Interviewer: The target is flavin reductase from Bradyrhizobium: MIDAGRAIATATPETFREVSRKWASGIAVVTAVDSHGALFGTTMSAVVSLSISPLQYLICIDRKSNSLPAITSTGWFCINMLSSSQERIAMTFAKKGTDKFSAISYREGLNRLPIIQDVASYIICHLNSSFDGGDHVIIVGDVIEIGLHDASPLVYLNGRFNNG

The starting minibinder is: MVKIKLTEEEKELFLKVWTYNKGSPEERKRFRKLMKRIMKESKDGGYIQLEKDGYTIIYRLNKKILKEVLKRLGMEEVLK

Predicted structure:
Amino acid sequence: MIDAGRAIATATPETFREVSRKWASGIAVVTAVDSHGALFGTTMSAVVSLSISPLQYLICIDRKSNSLPAITSTGWFCINMLSSSQERIAMTFAKKGTDKFSAISYREGLNRLPIIQDVASYIICHLNSSFDGGDHVIIVGDVIEIGLHDASPLVYLNGRFNNG
Amino acid sequence: MVKIKLTEEEKELFLKVWTYNKGSPEERKRFRKLMKRIMKESKDGGYIQLEKDGYTIIYRLNKKILKEVLKRLGMEEVLK
Repeated sequence: MIDAGRAIATATPETFREVSRKWASGIAVVTAVDSHGALFGTTMSAVVSLSISPLQYLICIDRKSNSLPAITSTGWFCINMLSSSQERIAMTFAKKGTDKFSAISYREGLNRLPIIQDVASYIICHLNSSFDGGDHVIIVGDVIEIGLHDASPLVYLNGRFNNG
Repeated sequence: MVKIKLTEEEKELFLKVWTYNKGSPEERKRFRKLMKRIMKESKDGGYIQLEKDGYTIIYRLNKKILKEVLKRLGMEEVLK
């Protein structure tokens, strides 16, 4: 019975989230701009340095996110790796809603991509490929531009922000 | 991988046109000349490094990225 891959009684969305909270991570806001100039941003921890040769990062984005069509249609996105002072920015871009950008300071980057001010680092990527990831899409990006800042990163652990 | 050295004037021009897609017609003409030099120097891979607003910014230069950015700038003729 359990061997049918139906050990569902022990692996639920709730227990999955509980386990996942034990994995310490950085926090990023992935920004994008669509073909009409509308700005998008979404908070995520599913960000991985994938490859050095060639230089690639990946992100995992919810299929329901409005940022996904912006990224797939234009091929551009920015990973804004937040600094330890930016917990409120992380919360702002984790919420559903419109016009998140009016509440924060950012500058225009390559291809009008929003680069959030004072982040620990940012990475501008061009879409290389995408893959099915269940209710998410795995987006692989070629690294185009890196900004490095001398600031401590924001850390997420046990459902809380820590001063990393 | 080759570091492409720019003068301060060239860095300002690069930011204005490459990053911000701005510049007078004369500045954009000078940028086209600069890009031809950059492409020649980076044919086997290159990067540009500059400092701005507390960031060390590194621009990676490869054929795919050059094509996509120059196309967006309306400067595809530089690729030839």

All structures and outcomes here are computed predictions, not measurements.

What does the binder swap Y59Q do?

Designer: Predicted affinity holds about level, so the start remains the working design. On the binder's second strand, Tyr59 rests against target Glu145. Glutamine trades that for a hydrogen bond to the backbone of target Ile144, and binder Arg60 gains one to the backbone of target Val143, with no clear net benefit.

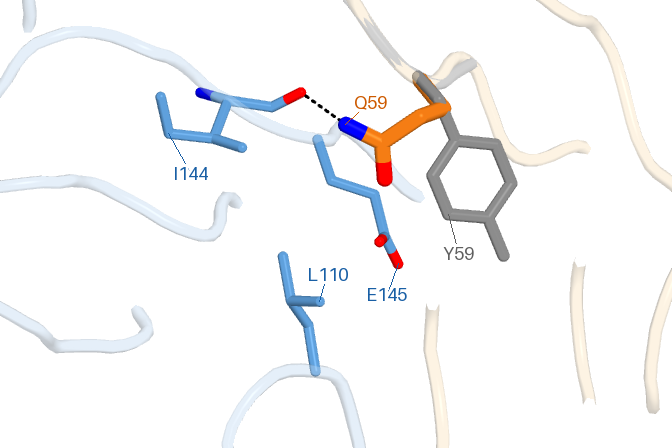
Y59Q, with the old side chain gray, the new one orange, and target Leu110, Ile144 and Glu145 blue. Dashes in these pictures mark polar contacts in a single prediction; the text follows the consensus of the predictions, so the two can differ.

Interviewer: What about I58F/Y59K/V69W?

Designer: Predicted binding is weaker. Originally, binder Ile58 pairs its backbone with target Ile146, Tyr59 meets target Glu145, and Val69 in the third helix touches target Leu110. The variant has no reliable placement, so the loss cannot be traced to one swap.

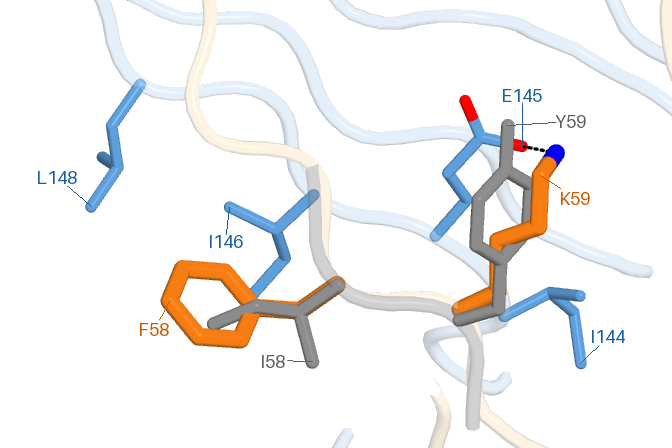
I58F/Y59K beside target Ile144, Glu145, Ile146 and Leu148.

Interviewer: And Y20N/Y55T/T56K?

Designer: Predicted affinity falls sharply, and the binding geometry becomes uncertain. In the working design, first-helix Tyr20 only grazes the target, and Thr56 pairs its backbone with target Leu148. Its strand neighbor Tyr55 does much more, hydrogen bonding to the target backbone at Asp118 and Val119 while nestling against Val119, Tyr122, Gly147, Leu148 and His149. Losing that ring is a plausible cause.

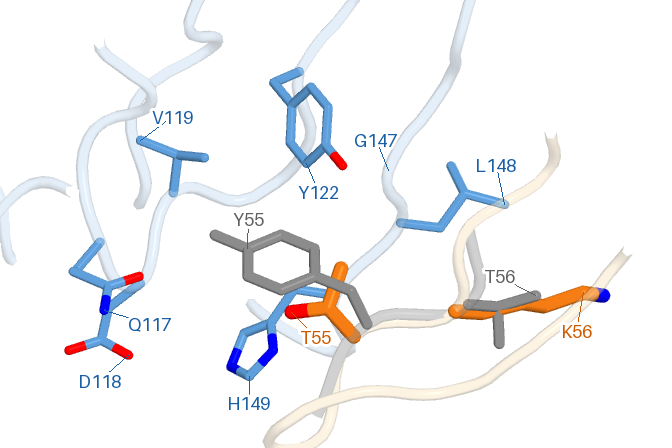
Y55T/T56K among target Asp118, Val119, Tyr122, Leu148 and His149.

Interviewer: How does I58V/R72Q fare?

Designer: It scores about the same and is set aside. Binder Val58 keeps the backbone bond to target Ile146, which needs no particular side-chain group. In the third helix, Gln72 still touches target Asn111 but lacks arginine's hydrogen bond.

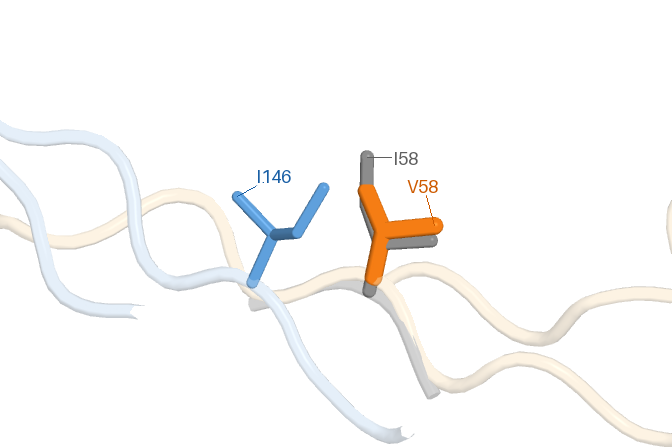
I58V next to target Ile146.

Interviewer: What happens with G54L/I57F?

Designer: The predicted effect is strongly negative. Binder Gly54 sits in a loop skimming target Leu148 and His149, and Ile57 lies against target Glu145. Added bulk at either position might disturb the strand's fit, but the modelled complex is too uncertain to say.

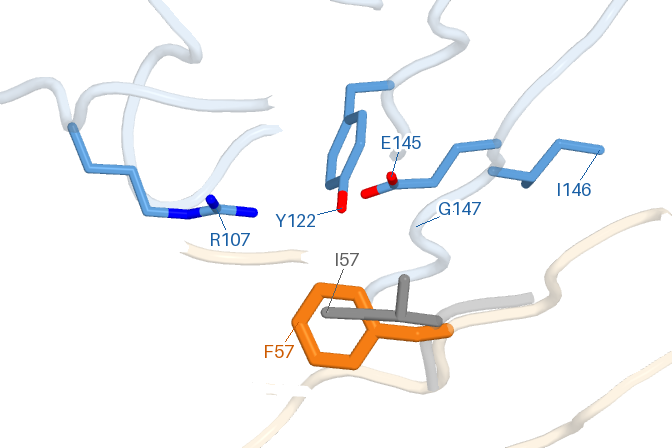
I57F near target Arg107, Tyr122 and Glu145.

Interviewer: And T56K alone?

Designer: Predicted binding is essentially unchanged, so threonine stays. Binder Lys56 preserves the backbone bond to target Leu148 and also leans on that residue. This tolerance suggests that the earlier loss with Y20N/Y55T/T56K comes mainly from the other swaps.

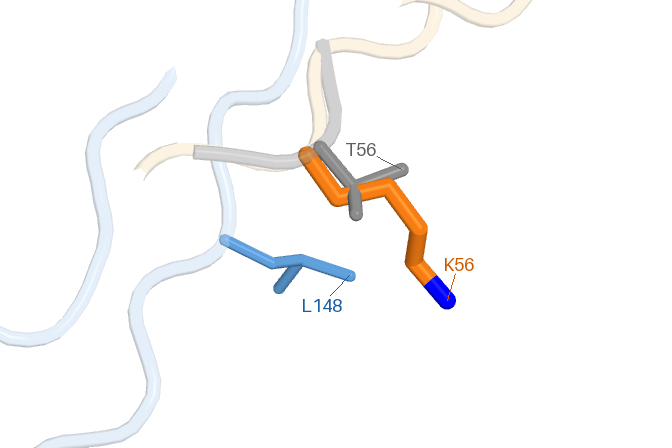
T56K alongside target Leu148.

Interviewer: What does Y55H do?

Designer: The design is predicted to bind more weakly, with no dependable docked position. Histidine is aromatic but shorter, and probably cannot reproduce both tyrosine's packing and its reach to the backbone of target Asp118 and Val119.

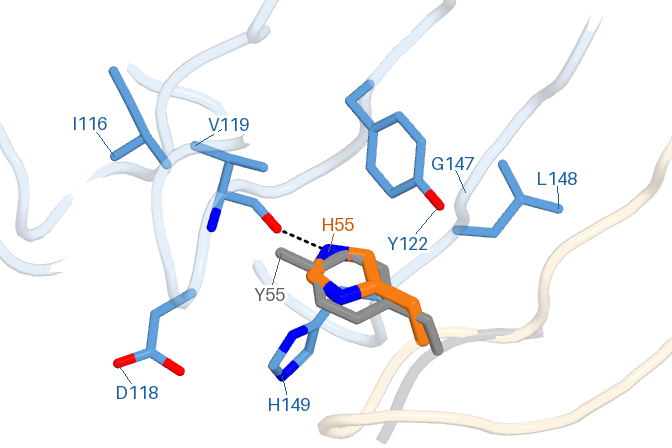
Y55H with target Asp118, Val119, Tyr122 and His149.

Interviewer: What about R60N?

Designer: Predicted affinity rises sharply, and this becomes the working design. Arg60, on the binder's second strand, lies against target Leu55 and Ile144. Asparagine gives up Leu55, keeps the packing and backbone pairing with Ile144, and hydrogen bonds to the backbone of target Val143. Elsewhere, binder Arg72 reaches target Trp76, while binder Thr19 leaves target Gly109. A compact, neutral side chain may fit better here, since a Val143 bond also appears with Y59Q without a gain.

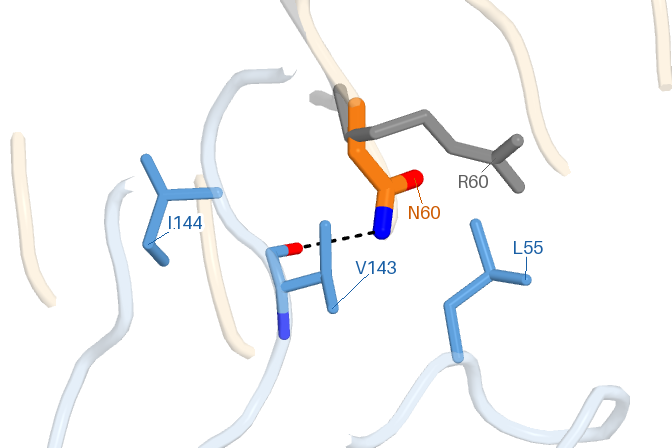
R60N beside target Leu55, Val143 and Ile144.

Interviewer: How does Y55Q/V69E compare?

Designer: It scores far below the working design. Binder Gln55 hydrogen bonds to target Arg107 but loses the bonds to Asp118 and Val119. Binder Glu69 engages target Trp76 and Asn111, while Glu68 slips off target His126. The new contacts apparently fail to compensate.

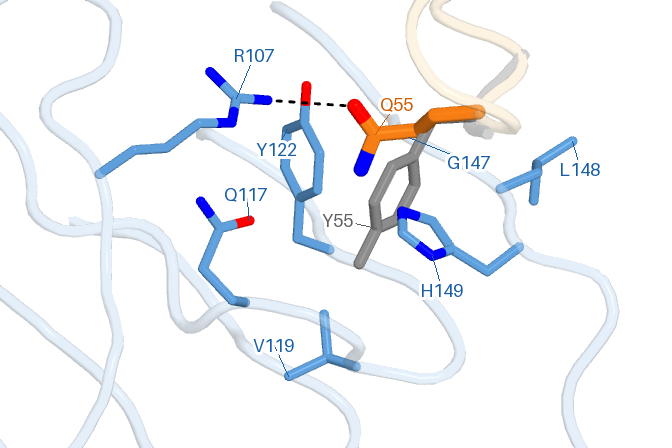
Y55Q among target Arg107, Val119, Tyr122, Leu148 and His149.

Interviewer: And Y20A/Y55V/I65M?

Designer: Predicted binding is much weaker. Binder Val55 still touches target Gly147, Leu148 and His149, but loses Tyr122 and the hydrogen bonds, the likeliest cost. In the third helix, Met65 adds target His126 to isoleucine's contact with Ile144, while binder Arg72 leaves target Trp76. Binder Ala20 makes no lasting contact.

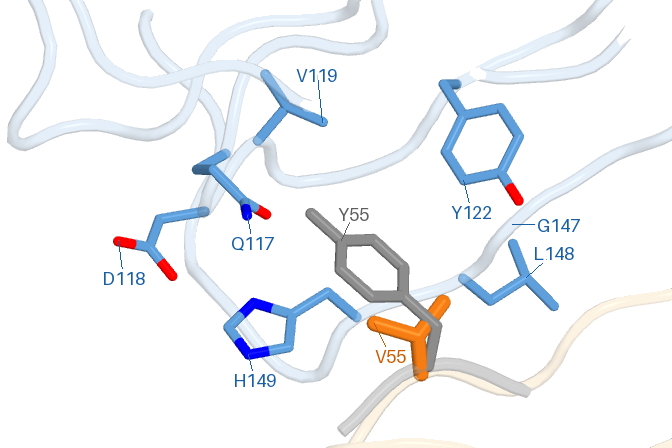
Y55V near target Tyr122, Gly147, Leu148 and His149.

Interviewer: What comes of M35L?

Designer: The predicted effect is neutral, and the swap is not kept. Neither side chain at this position in the binder's second helix consistently reaches the target.

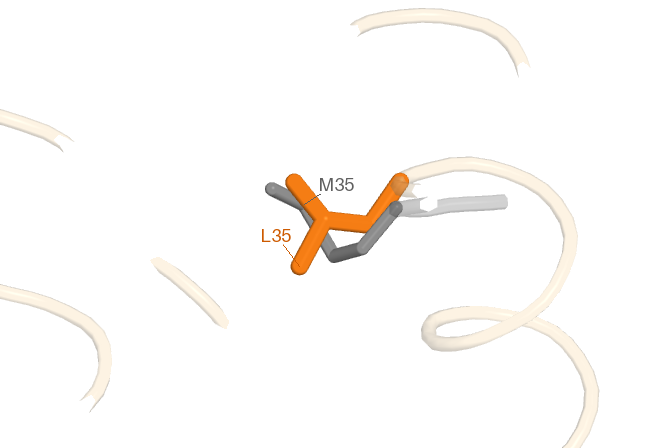
M35L, with no target residue close enough to draw.

Interviewer: What about G54E/Y55R/N60A?

Designer: Predicted affinity falls steeply. Binder Glu54 stays marginal, like glycine. Arg55 retains only the bond to target Val119 and packing with His149. Binder Ala60 keeps its backbone pairing with target Ile144 but loses the packing there and the Val143 bond. Both ends of the strand lose contacts, and either could matter.

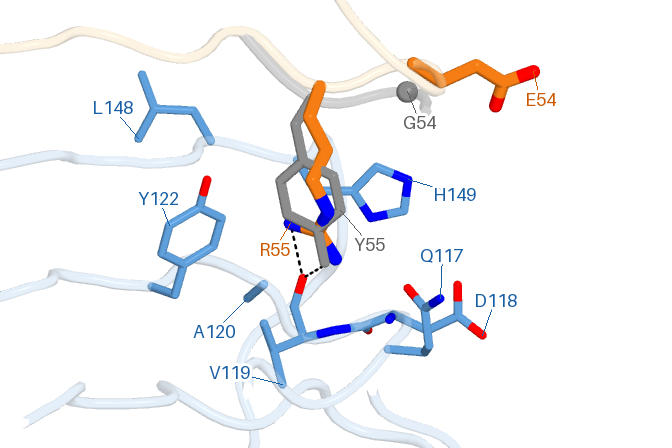
G54E/Y55R with target Val119, Tyr122, Leu148 and His149.

Interviewer: And Y20E?

Designer: It scores below the working design. Binder Tyr20 merely brushes target Glu108, and glutamate holds no contact. Repulsion between the acids is possible, but the contacts alone do not explain the loss.

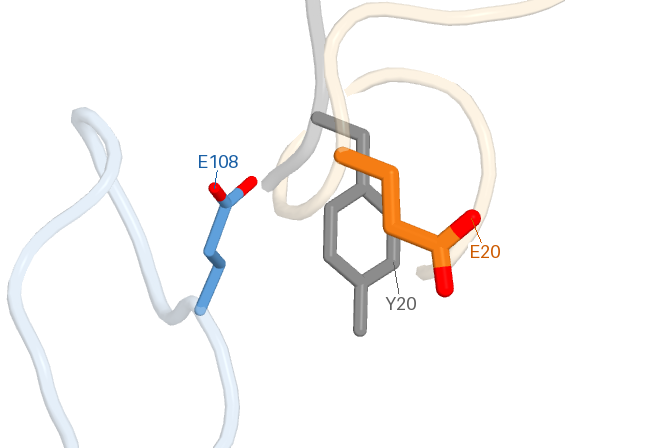
Y20E near target Glu108.

Interviewer: How does D44E/R72E fare?

Designer: It is predicted to bind more tightly, and both swaps join N60 in the working design. Binder Arg72 rests on target Trp76 and hydrogen bonds to Asn111; Glu72 touches both and hydrogen bonds to Trp76, whose indole NH suits a carboxylate. Binder Glu68 also gains a hydrogen bond to target His126. Loop position 44 stays off the interface, so R72E is the likelier contributor, though it is not isolated.

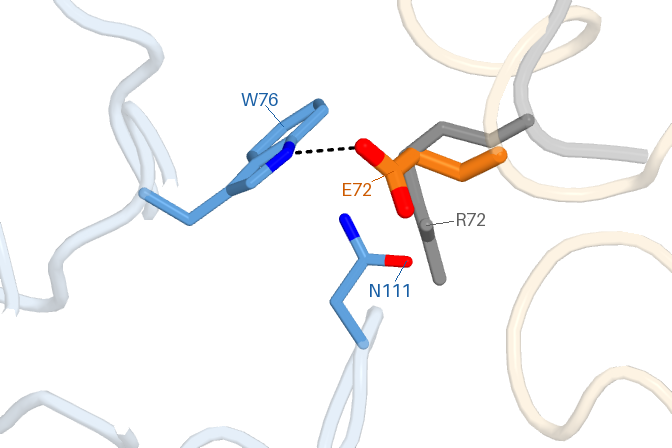
R72E beside target Trp76 and Asn111.

Interviewer: What does K5E/L15Y/E68I do?

Designer: The predicted effect is positive, and all three swaps carry forward. Binder Ile68 loses glutamate's hydrogen bond but still lies against target Trp76 and His126, whose rings may prefer a nonpolar neighbor. Binder Met1, Trp18 and Tyr20 now meet target Leu55, Ile144 and Arg107, respectively, while Asn60 loses its packing with Ile144. Binder positions 5 and 15 have no persistent target contact, but could act indirectly.

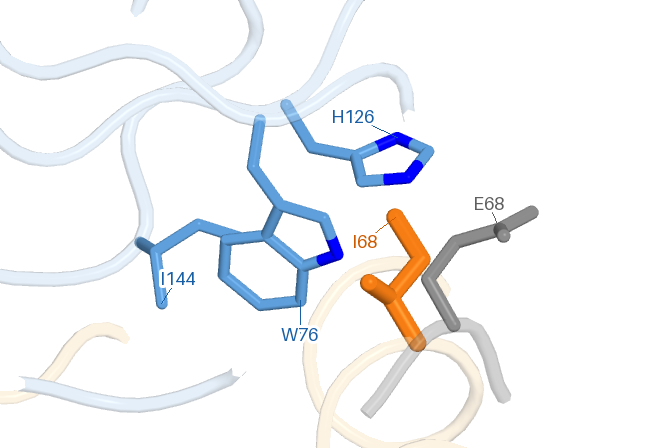
E68I with target Trp76, His126 and Ile144.

Interviewer: And W18F/I57R?

Designer: Predicted affinity falls. Binder Arg57 replaces packing against target Glu145 with a salt bridge and hydrogen bonds to Tyr122. In the first helix, Phe18 meets target Leu110 instead of Ile144. Other contacts appear, but binder Met1, Tyr20 and Asn21 lose their packing with target Leu55, Arg107 and Leu110. Those losses may outweigh the new polar bonds.

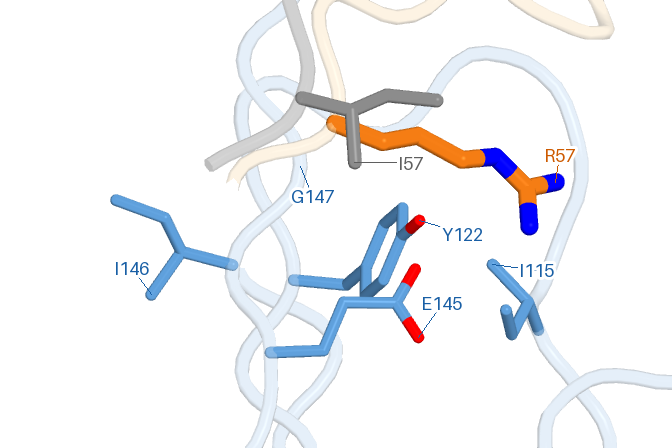
I57R near target Tyr122 and Glu145.

Interviewer: What about T56V/I68F/V69I?

Designer: Predicted binding is weaker. Binder Val56 keeps its backbone bond to target Leu148, and Phe68 still meets target Trp76 and His126. However, binder Ile69 loses target Leu110 and only skims Trp76, and the packing by binder Met1, Trp18 and Tyr20 disappears. Larger helix side chains may shift how the binder sits.

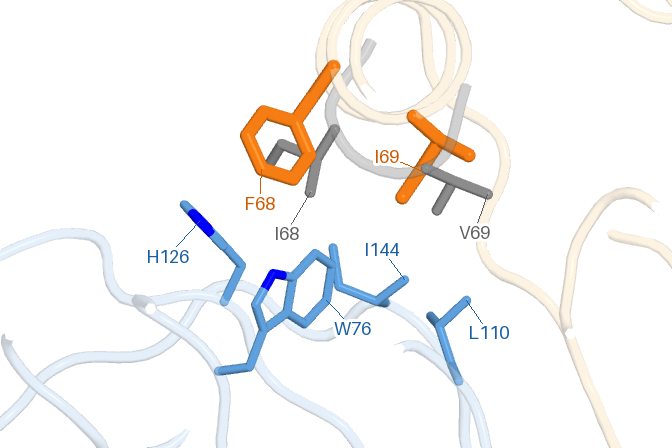
I68F/V69I among target Trp76, Leu110, His126 and Ile144.

Interviewer: Which design is best overall?

Designer: The one carrying K5E/L15Y/D44E/R60N/E68I/R72E, whose predicted binding is far stronger than the start's, with a confidently modelled interface: MVKIELTEEEKELFYKVWTYNKGSPEERKRFRKLMKRIMKESKEGGYIQLEKDGYTIIYNLNKKILKIVLKELGMEEVLK

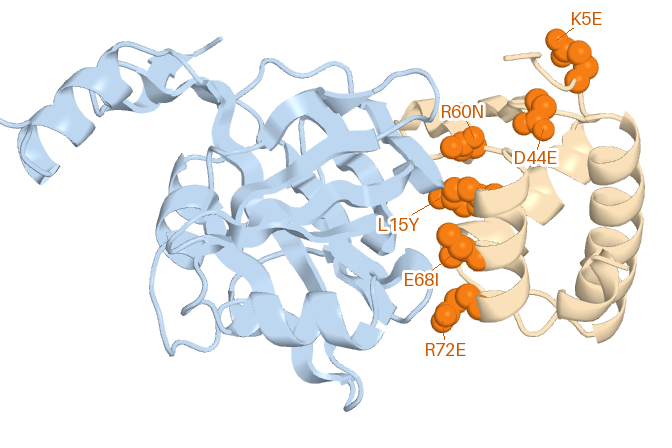
The final complex, with the target pale blue, the binder pale orange, and side chains that differ from the start as orange spheres.

Interviewer: What does this target want from a binder?

Designer: The predictions favor a strand whose positions 56, 58 and 60 pair backbones with target Leu148, Ile146 and Ile144. They favor tyrosine at 55, against target Tyr122 and His149, and compact, polar asparagine at 60, with Ile57 and Tyr59 resting on target Glu145.

On the binder's third helix, the favored design places nonpolar Ile65, Ile68 and Val69 over target Ile144, Trp76, His126 and Leu110. Binder Lys64 forms a salt bridge with target Asp142, and Glu72 sits by target Trp76 and Asn111. The binder's aromatic Trp18 and Tyr20 add packing.

The predictions argue against replacing Tyr55 or putting glutamate at 20. Less certainly, because those swaps come in groups, they disfavor bulkier residues at 57 and 69, and trading existing packing for extra polar bonds.